# Side-chain changes in a minibinder against phosphoribosyl-AMP cyclohydrolase

A protein surface built largely from loops presents a mixed chemical problem. Its exposed backbone groups need hydrogen-bond partners if they are stripped of water, while the nonpolar side chains between them offer surface to bury. The site studied here, on a bacterial phosphoribosyl-AMP cyclohydrolase, was of this kind, and the binder was a 64-residue minibinder with three helices.

Target sequence: MSSEIITREEIGAVQRQWGDGVVAIGKTLDKREECERAAWDHVNGLYGYDIGPVLFKPTMTVEVPFRDTAESAVAYFIGGNQKYPEDHGFALNQWQKVRFENNQVIEGNQAFAQGVYYFSGADGKETPVVYTFGYVRDEAGNIKINVHHSSLFPSLHSID

Starting binder sequence: MSIREMLERLVQSGPNKAAARMVLPQLALPGIDPAEVHRRFKEMTLEELKEEARRRLREDREER

Predicted complex (target, then binder):
Amino acid sequence: MSSEIITREEIGAVQRQWGDGVVAIGKTLDKREECERAAWDHVNGLYGYDIGPVLFKPTMTVEVPFRDTAESAVAYFIGGNQKYPEDHGFALNQWQKVRFENNQVIEGNQAFAQGVYYFSGADGKETPVVYTFGYVRDEAGNIKINVHHSSLFPSLHSID
Amino acid sequence: MSIREMLERLVQSGPNKAAARMVLPQLALPGIDPAEVHRRFKEMTLEELKEEARRRLREDREER
């Protein structure tokens, strides 16, 4: 039922799925057809482009900062789309894990989470990135992202 | 914060290899195979990634 209250547990599950999706894409670095399938699964499974507007500012975009179509979001994650030549594939870094810290505001069938997510590299070291996600429930009862703004810390080097 | 500023901070303190590998691909030429870009940086040490960042900063300054 699309009007059901979004729960903190559901937000946690969507965040884990998001992190697992990014990790899964990176595992396909050497097999482009699988990479495209993994990225489309990630975007179609988690982002609500098919149910309404999605306000997406990915971390690394500059020339086309907002990715308002599923294609443009996929392009960000894996690169290789001539419409978005700035994209080199955020997920192709082969992140090993994404860990979330967040504060949540839940208003019925809408929710927001804001905080830091930590991207682990192969050596186990974490890179912090700040995020805001907005979530809505679709008619099938799935939680979809309709807002995603992500940026680096202003003091990237001073995590001491 | 601009890509240039991120790169300057990477060179100065660069907290880890994965952070460098997030920023440096943004300076690759358009149209290069993304897998090839990431494979190249995957094999670099942190010090090599910082030196690449320094080289790109010099080139960006010269293009101005």

Every structure was modelled, and each verdict on binding is a prediction drawn from the modelled interface, not a measurement. Each mutant was made from, and compared with, the working design, meaning the best one found up to that point.

## The three helices and their target partners

The first mutant carried A18Q in helix 2. The binder's Ala18 had rested against the target's Trp95 and hydrogen-bonded through its backbone to the target's Asn93. Predicted affinity was lower than that of the starting design. The mutant could not be placed on the target with confidence, so there were no contacts to explain the loss, and Ala18 was kept.

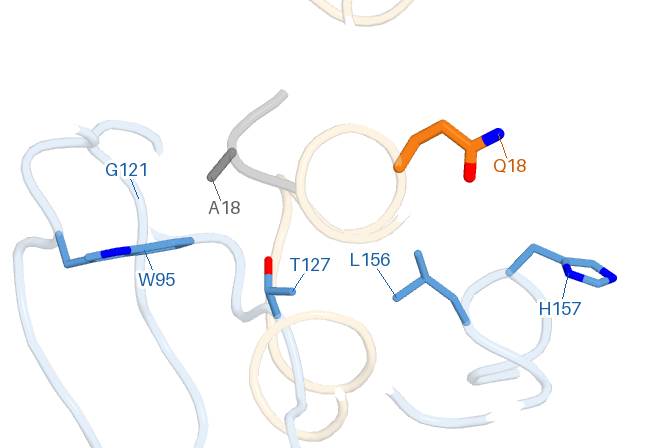
A18Q laid onto the earlier design's pose near the target's Trp95, Gly121 and Thr127, with the old side chain gray, the new one orange and target residues blue. Only one of the repeated predictions is pictured each time, with dashes for its possible hydrogen bonds; the text goes by what most predictions agree on, which may be fewer bonds.

R9W, in helix 1, replaced an arginine that lay against the target's Pro154 and hydrogen-bonded to its backbone. It produced much tighter predicted binding. Trp9 spread across the target's Leu152, Pro154 and His157 and formed a hydrogen bond to His157, while the binder's Met6 gained contact with the target's Met60. A broad, rigid indole probably covered this largely nonpolar patch better than a flexible, charged chain. The mutant became the working design.

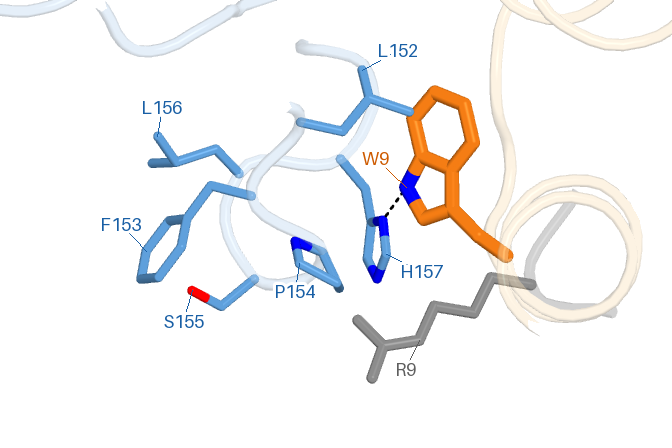
R9W beside the target's Leu152, Pro154 and His157.

A35I and K42L were made together in helix 3, where Ala35 had touched the target's Leu29 and Lys42 had hydrogen-bonded to the target's Gln94. The pair was predicted to hurt binding severely. Ile35 reached the target's Leu29 and Arg32, but Leu42 only grazed Gln94. The binder's Pro34 gained the target's Leu92, whereas Gln26 lost its bond to the backbone of the target's Met60 and Pro30 left the target's Pro85. Added bulk or the missing polar anchor may have shifted the helix, though the two effects could not be separated.

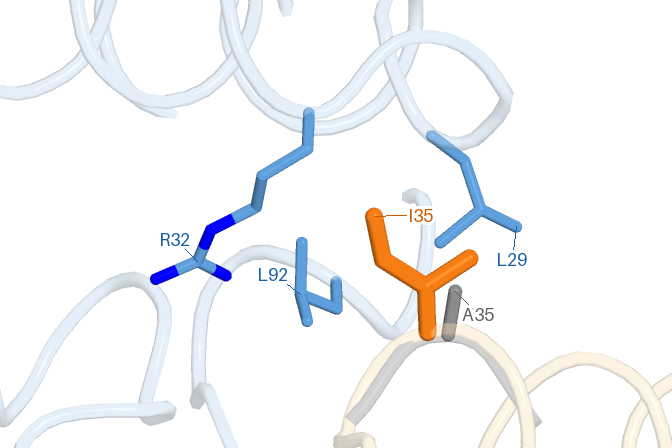
A35I with the target's Leu29, Arg32 and Leu92.

R4E reversed the charge at a helix 1 position that had no lasting contact with the target. The computed comparison showed no real difference. Glu4 also stayed clear of the target, which probably explained why its charge mattered so little, and Arg4 was retained.

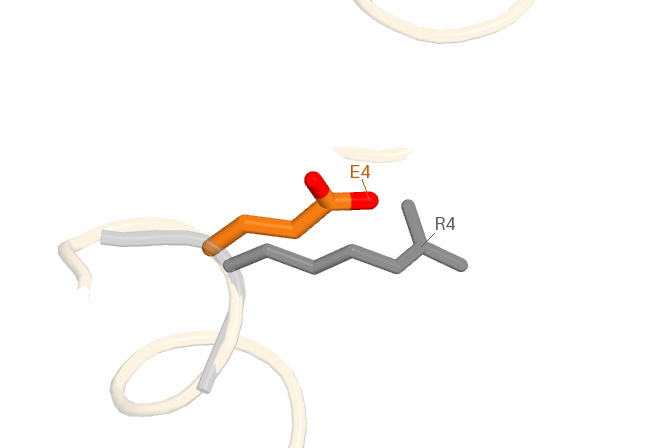
R4E, with no target residue close enough to be drawn.

The next mutant combined W9F with Q26T. Trp9 had covered the target's Leu152, Pro154 and His157, and Gln26 in helix 2 had lain against the target's Met60 and bonded to its backbone. With both in place, the binder was expected to bind less well. Phe9 touched only the target's Leu156, and Thr26 merely brushed the target's His88. Phenylalanine lacks the indole's hydrogen-bond donor and threonine lacks glutamine's reach, so either could have contributed.

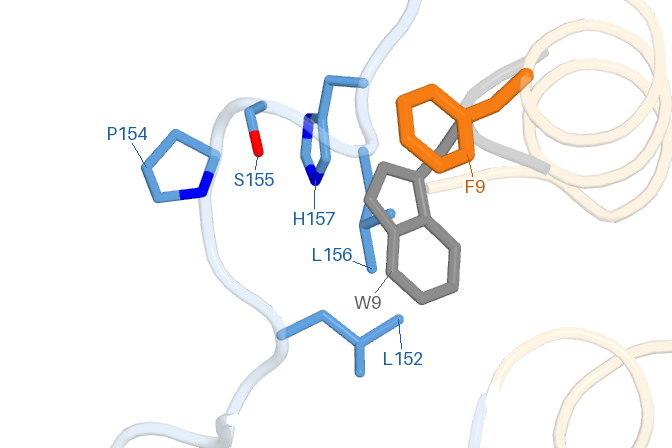
W9F among the target's Leu152, Pro154, Leu156 and His157.

A18Q was then tested on the design containing Trp9, in which Ala18 still met the target's Asn93 and Trp95. Predicted affinity was similar to that of the working design. Gln18 kept those contacts, added hydrogen bonds to the side chain and backbone of Asn93, and reached the target's Gly121. The new bonds may only have repaid the cost of removing water from the amide, and the mutation was not adopted.

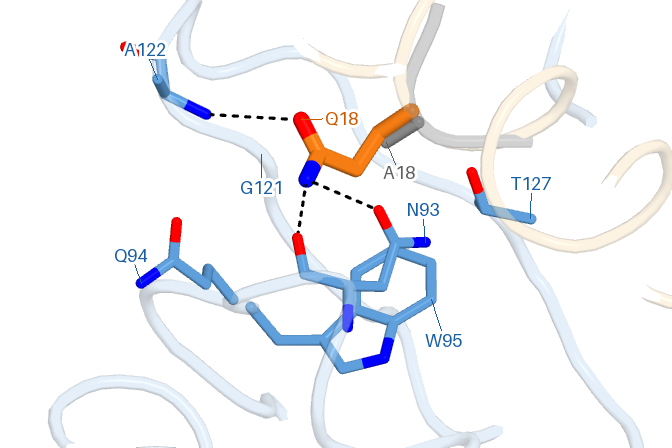
A18Q with the target's Asn93, Trp95 and Gly121.

P30A and A35K altered the binder's Pro30, which sat against the target's Pro85 from the loop between helices 2 and 3, and Ala35, which touched the target's Leu29. Together they produced far weaker predicted binding. No reliable pose emerged. A looser loop or a long, charged chain beside a leucine could have been responsible, but neither explanation could be checked against contacts.

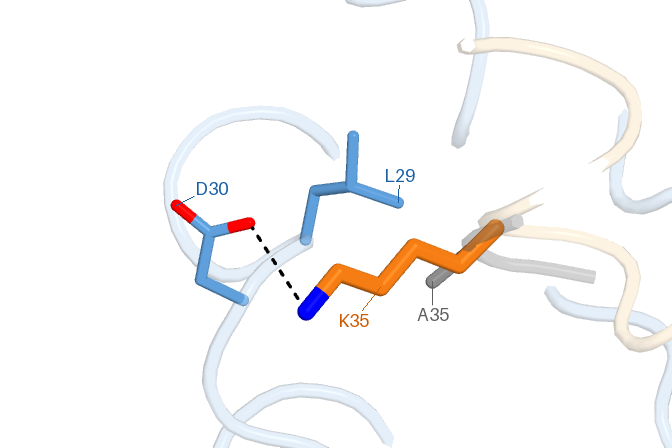
A35K near the target's Leu29 and Asp30.

## Helix 2 and the region around the target's His88 and Asn93

A19R was paired with R21H. The binder's Ala19 had touched the target's Thr127, and Arg21 had lain along the target's Asn93, bonding to both its side chain and its backbone. The change was predicted to hurt binding. Arg19 still touched Thr127, and His21 kept only the side-chain bond while remaining against Asn93. The binder's Met22 gained the target's Thr127 and Val129, but Ala18 lost its backbone bond to Asn93. This suggested a small displacement of helix 2, which could not be assigned to either mutation from this mutant.

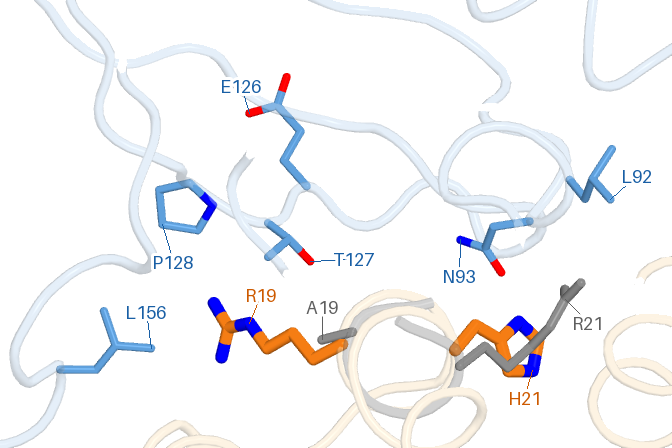
A19R and R21H with the target's Asn93, Glu126 and Thr127.

Q12Y and P25A came next. Gln12 in helix 1 had no persistent target contact, while Pro25 in helix 2 leaned on the target's His88 and bonded to it through the backbone. The prediction favored the mutant, which became the working design. Tyr12 made no persistent contact either, and Ala25 kept only the backbone bond. The binder's Leu29 gained a backbone bond to His88, and Arg21 lost its bond to the Asn93 side chain. Removing a proline may have let the end of helix 2 settle around His88, but neither mutation was tested alone.

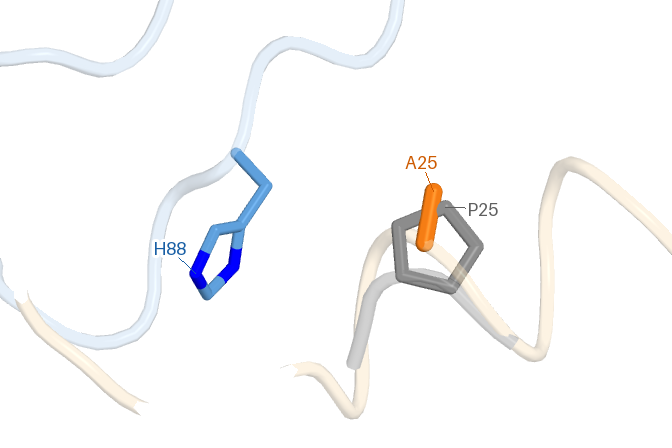
P25A beside the target's His88.

Q26N shortened a binder glutamine that, in this design, touched the target's Met60 and bonded to the backbone of the target's Glu86. With Asn26 in place, the binder was expected to bind about as well. The asparagine stayed against Met60 and bonded to that residue's backbone instead. One backbone partner appeared to substitute for the other, and Gln26 was kept.

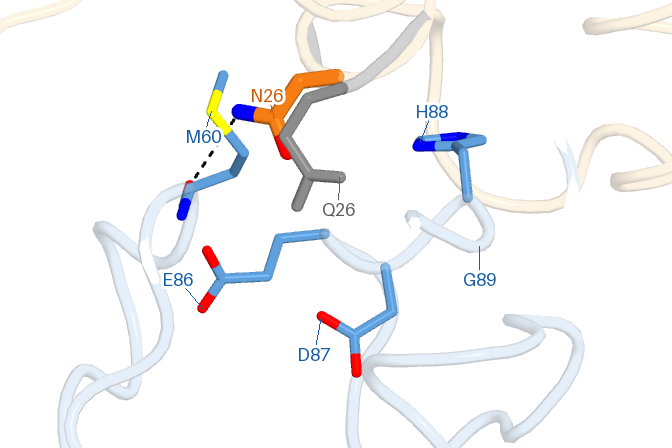
Q26N with the target's Met60, Glu86 and His88.

R39Y, in helix 3, replaced the arginine that formed a salt bridge with the target's Asp30. Predicted affinity was similar, and the working design stood. Tyr39 hydrogen-bonded to Asp30 and laid its ring against both that residue and the target's Leu29, which plausibly offset the lost charge pair.

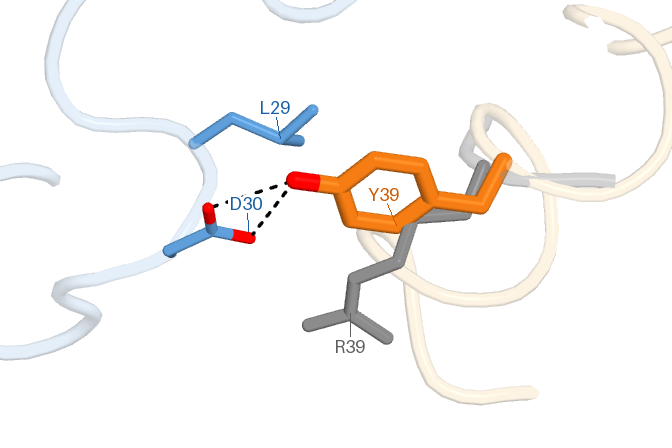
R39Y beside the target's Leu29 and Asp30.

R21H was then made alone, at a point when the binder's Arg21 bonded only to the backbone of the target's Asn93. It left predicted binding essentially unaltered and was not kept. His21 lay against Asn93 and bonded to its side chain. The binder's Met22 gained a backbone bond to Asn93, while His38 lost contact with it. This made A19R the likelier cause of the earlier paired loss, although the backgrounds differed.

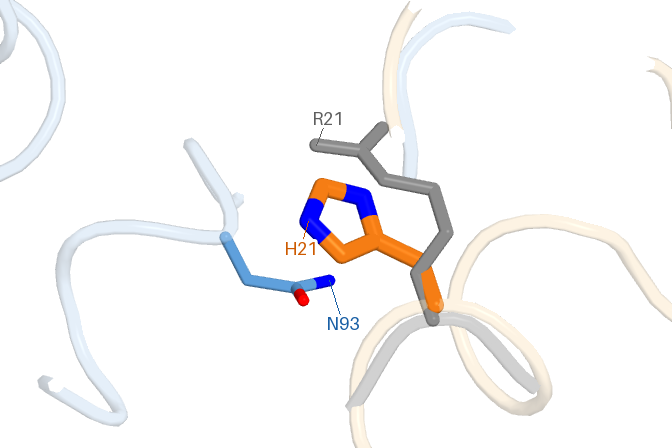
R21H next to the target's Asn93.

A28L was combined with R39E. The binder's loop residue Ala28 had touched the target's His88 and bonded to it through the backbone, and Arg39 had paired with the target's Asp30. The change was predicted to hurt binding greatly, and no dependable pose was obtained. Glutamate might have been repelled by Asp30, where arginine and tyrosine could both donate a hydrogen bond. Leucine might equally have crowded His88.

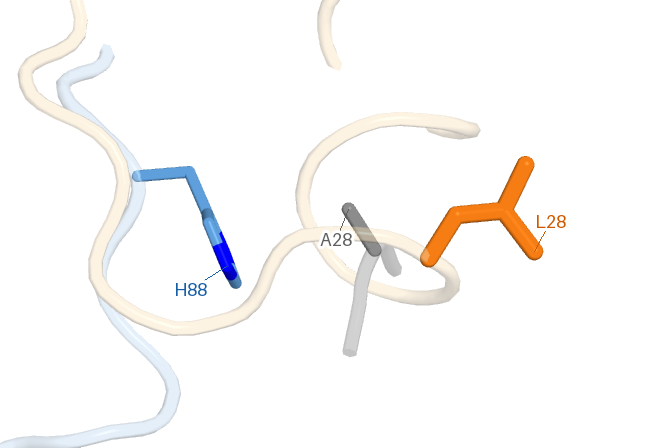
A28L laid onto the earlier design's pose beside the target's His88.

R21T placed a short hydroxyl side chain where the binder's arginine had bonded to the backbone of the target's Asn93. The prediction showed no appreciable difference, so Arg21 stayed. Thr21 bonded to the Asn93 side chain. Since arginine, histidine and threonine performed alike here, a polar link to Asn93 seemed sufficient, whatever its length or charge.

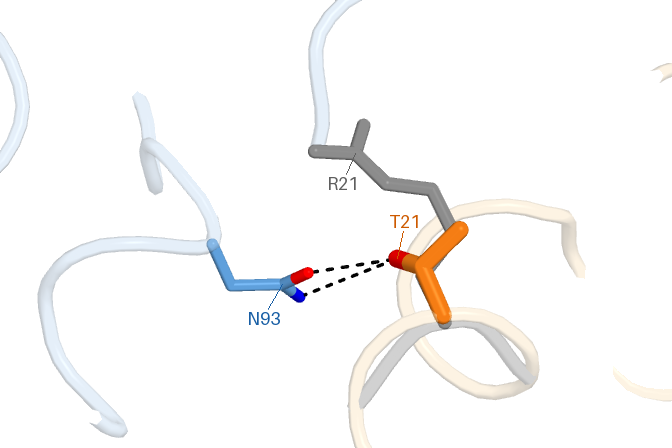
R21T next to the target's Asn93.

## The binder's loops and the adjoining helices

N16S altered the loop before helix 2, where Asn16 touched the target's Lys125 and bonded to its Thr127 and to the backbone of its Glu126. The mutant was expected to bind much as before and was not adopted. Ser16 kept the Lys125 and Thr127 contacts, suggesting that the lost bond to Glu126 had contributed little.

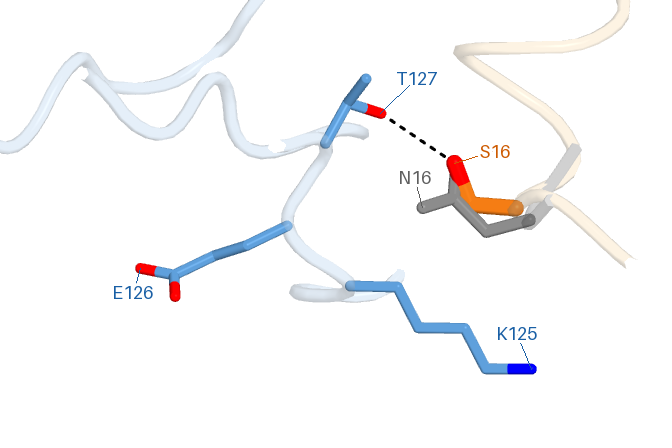
N16S along the target's Lys125, Glu126 and Thr127.

I32S changed a residue in the loop before helix 3 that only skimmed the target's His88. Predicted affinity was higher, and the mutant became the working design. Ser32 was just as marginal a contact, but its neighbors rearranged. The binder's Gly31 formed a backbone-to-backbone bond with the target's Pro85, and Pro34 settled against the target's His88 and Leu92, while Ala28 gave up its bond to His88. The benefit was therefore probably indirect, with a small polar residue allowing a better-fitting loop shape than the branched isoleucine.

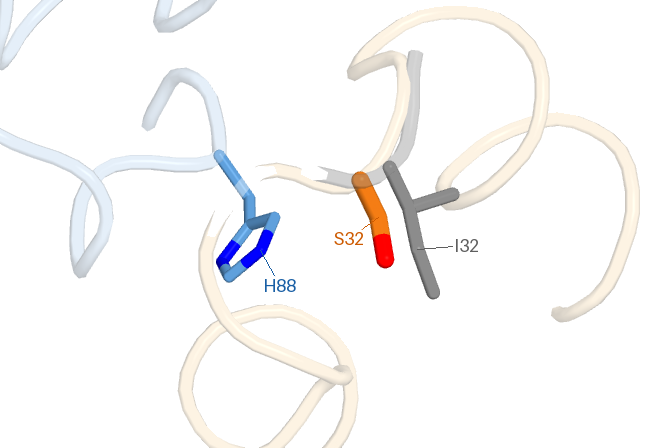
I32S near the target's His88.

A18Q was tested again on this background, with the binder's Ala18 still meeting the target's Asn93 and Trp95. It produced no clear change in predicted binding, and alanine was retained. Gln18 bonded to the backbones of the target's Asn93 and Ala122 and touched its Trp95 and Gly121. Extra hydrogen bonds again brought no gain, and the contacts did not show why only the starting design had suffered from this mutation.

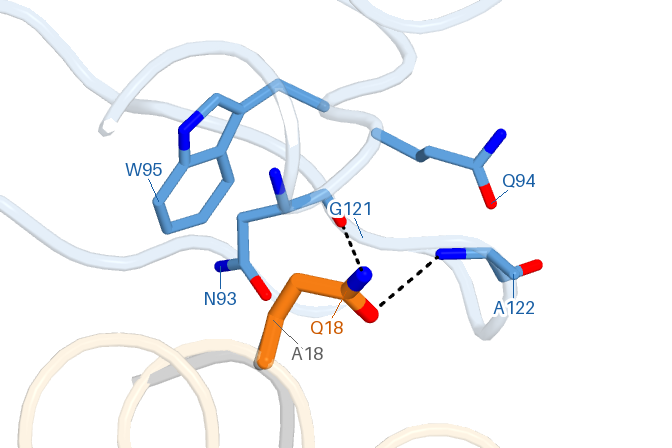
A18Q with the target's Asn93, Trp95, Gly121 and Ala122.

H38V replaced a helix 3 histidine that bonded to the backbones of the target's His88 and Gly89 and lay against its Leu92 and Asn93. The change was predicted to hurt binding. Val38 touched the target's Leu29 and Leu92, and Ala35 regained contact with that Leu29, but valine could not replace the hydrogen bonds. The binder's Ala25 and Leu29 also lost their backbone bonds to His88, as did Gly31 with the target's Pro85. His38 thus appeared to hold a wider polar network in register.

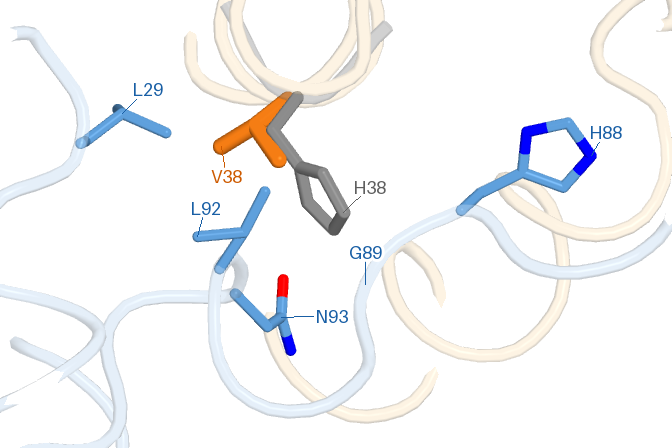
H38V with the target's Leu29, His88, Gly89 and Leu92.

P30R replaced the binder's loop proline that rested on the target's Pro85. The computed comparison showed little difference, and Pro30 was kept. Arg30 retained the Pro85 contact and added a salt bridge to the target's Glu63, while the binder's Pro34 lost the target's Leu92. The gain and loss may have cancelled, and proline itself did not seem essential here.

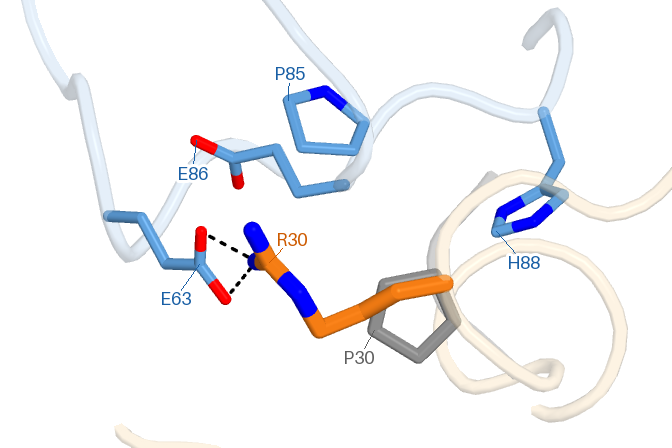
P30R with the target's Glu63 and Pro85.

## The interface as a whole

The best design carried R9W, Q12Y, P25A and I32S. It had a confidently modelled interface and was predicted to bind far better than the starting design.

Final binder sequence: MSIREMLEWLVYSGPNKAAARMVLAQLALPGSDPAEVHRRFKEMTLEELKEEARRRLREDREER

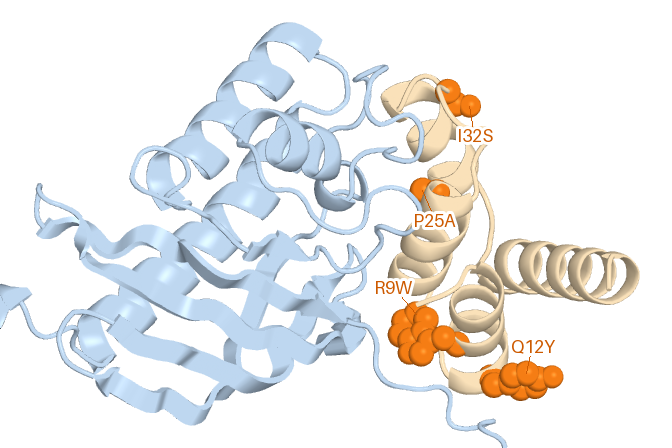
The whole final complex, with the target pale blue, the binder pale orange and the side chains that differ from the start shown as orange spheres.

The predictions favored tryptophan at binder position 9, the largest gain from a single mutation, although only its contact with the target's Leu152 persisted in the final model. They also favored histidine at 38 to satisfy the backbone of the target's His88 and Gly89. A small polar residue was preferred at 32, and alanine at 25 was favored alongside Tyr12, both changes bringing new backbone bonds to the target's Pro85–His88 loop. The binder's Met22 lay against the target's Met60, Phe90 and Trp95, but was never varied.

Elsewhere, the predictions accepted several hydrogen-bonding side chains: asparagine or serine at 16, arginine, histidine or threonine at 21, glutamine or asparagine at 26, and arginine or tyrosine at 39. They argued against valine at 38 and offered no reason to enlarge Ala18. On the weaker evidence of paired mutations, they also disfavored enlarging the alanines at 19, 28 and 35, shrinking Trp9, putting threonine at 26 or leucine at 42, and setting an acid opposite the target's Asp30.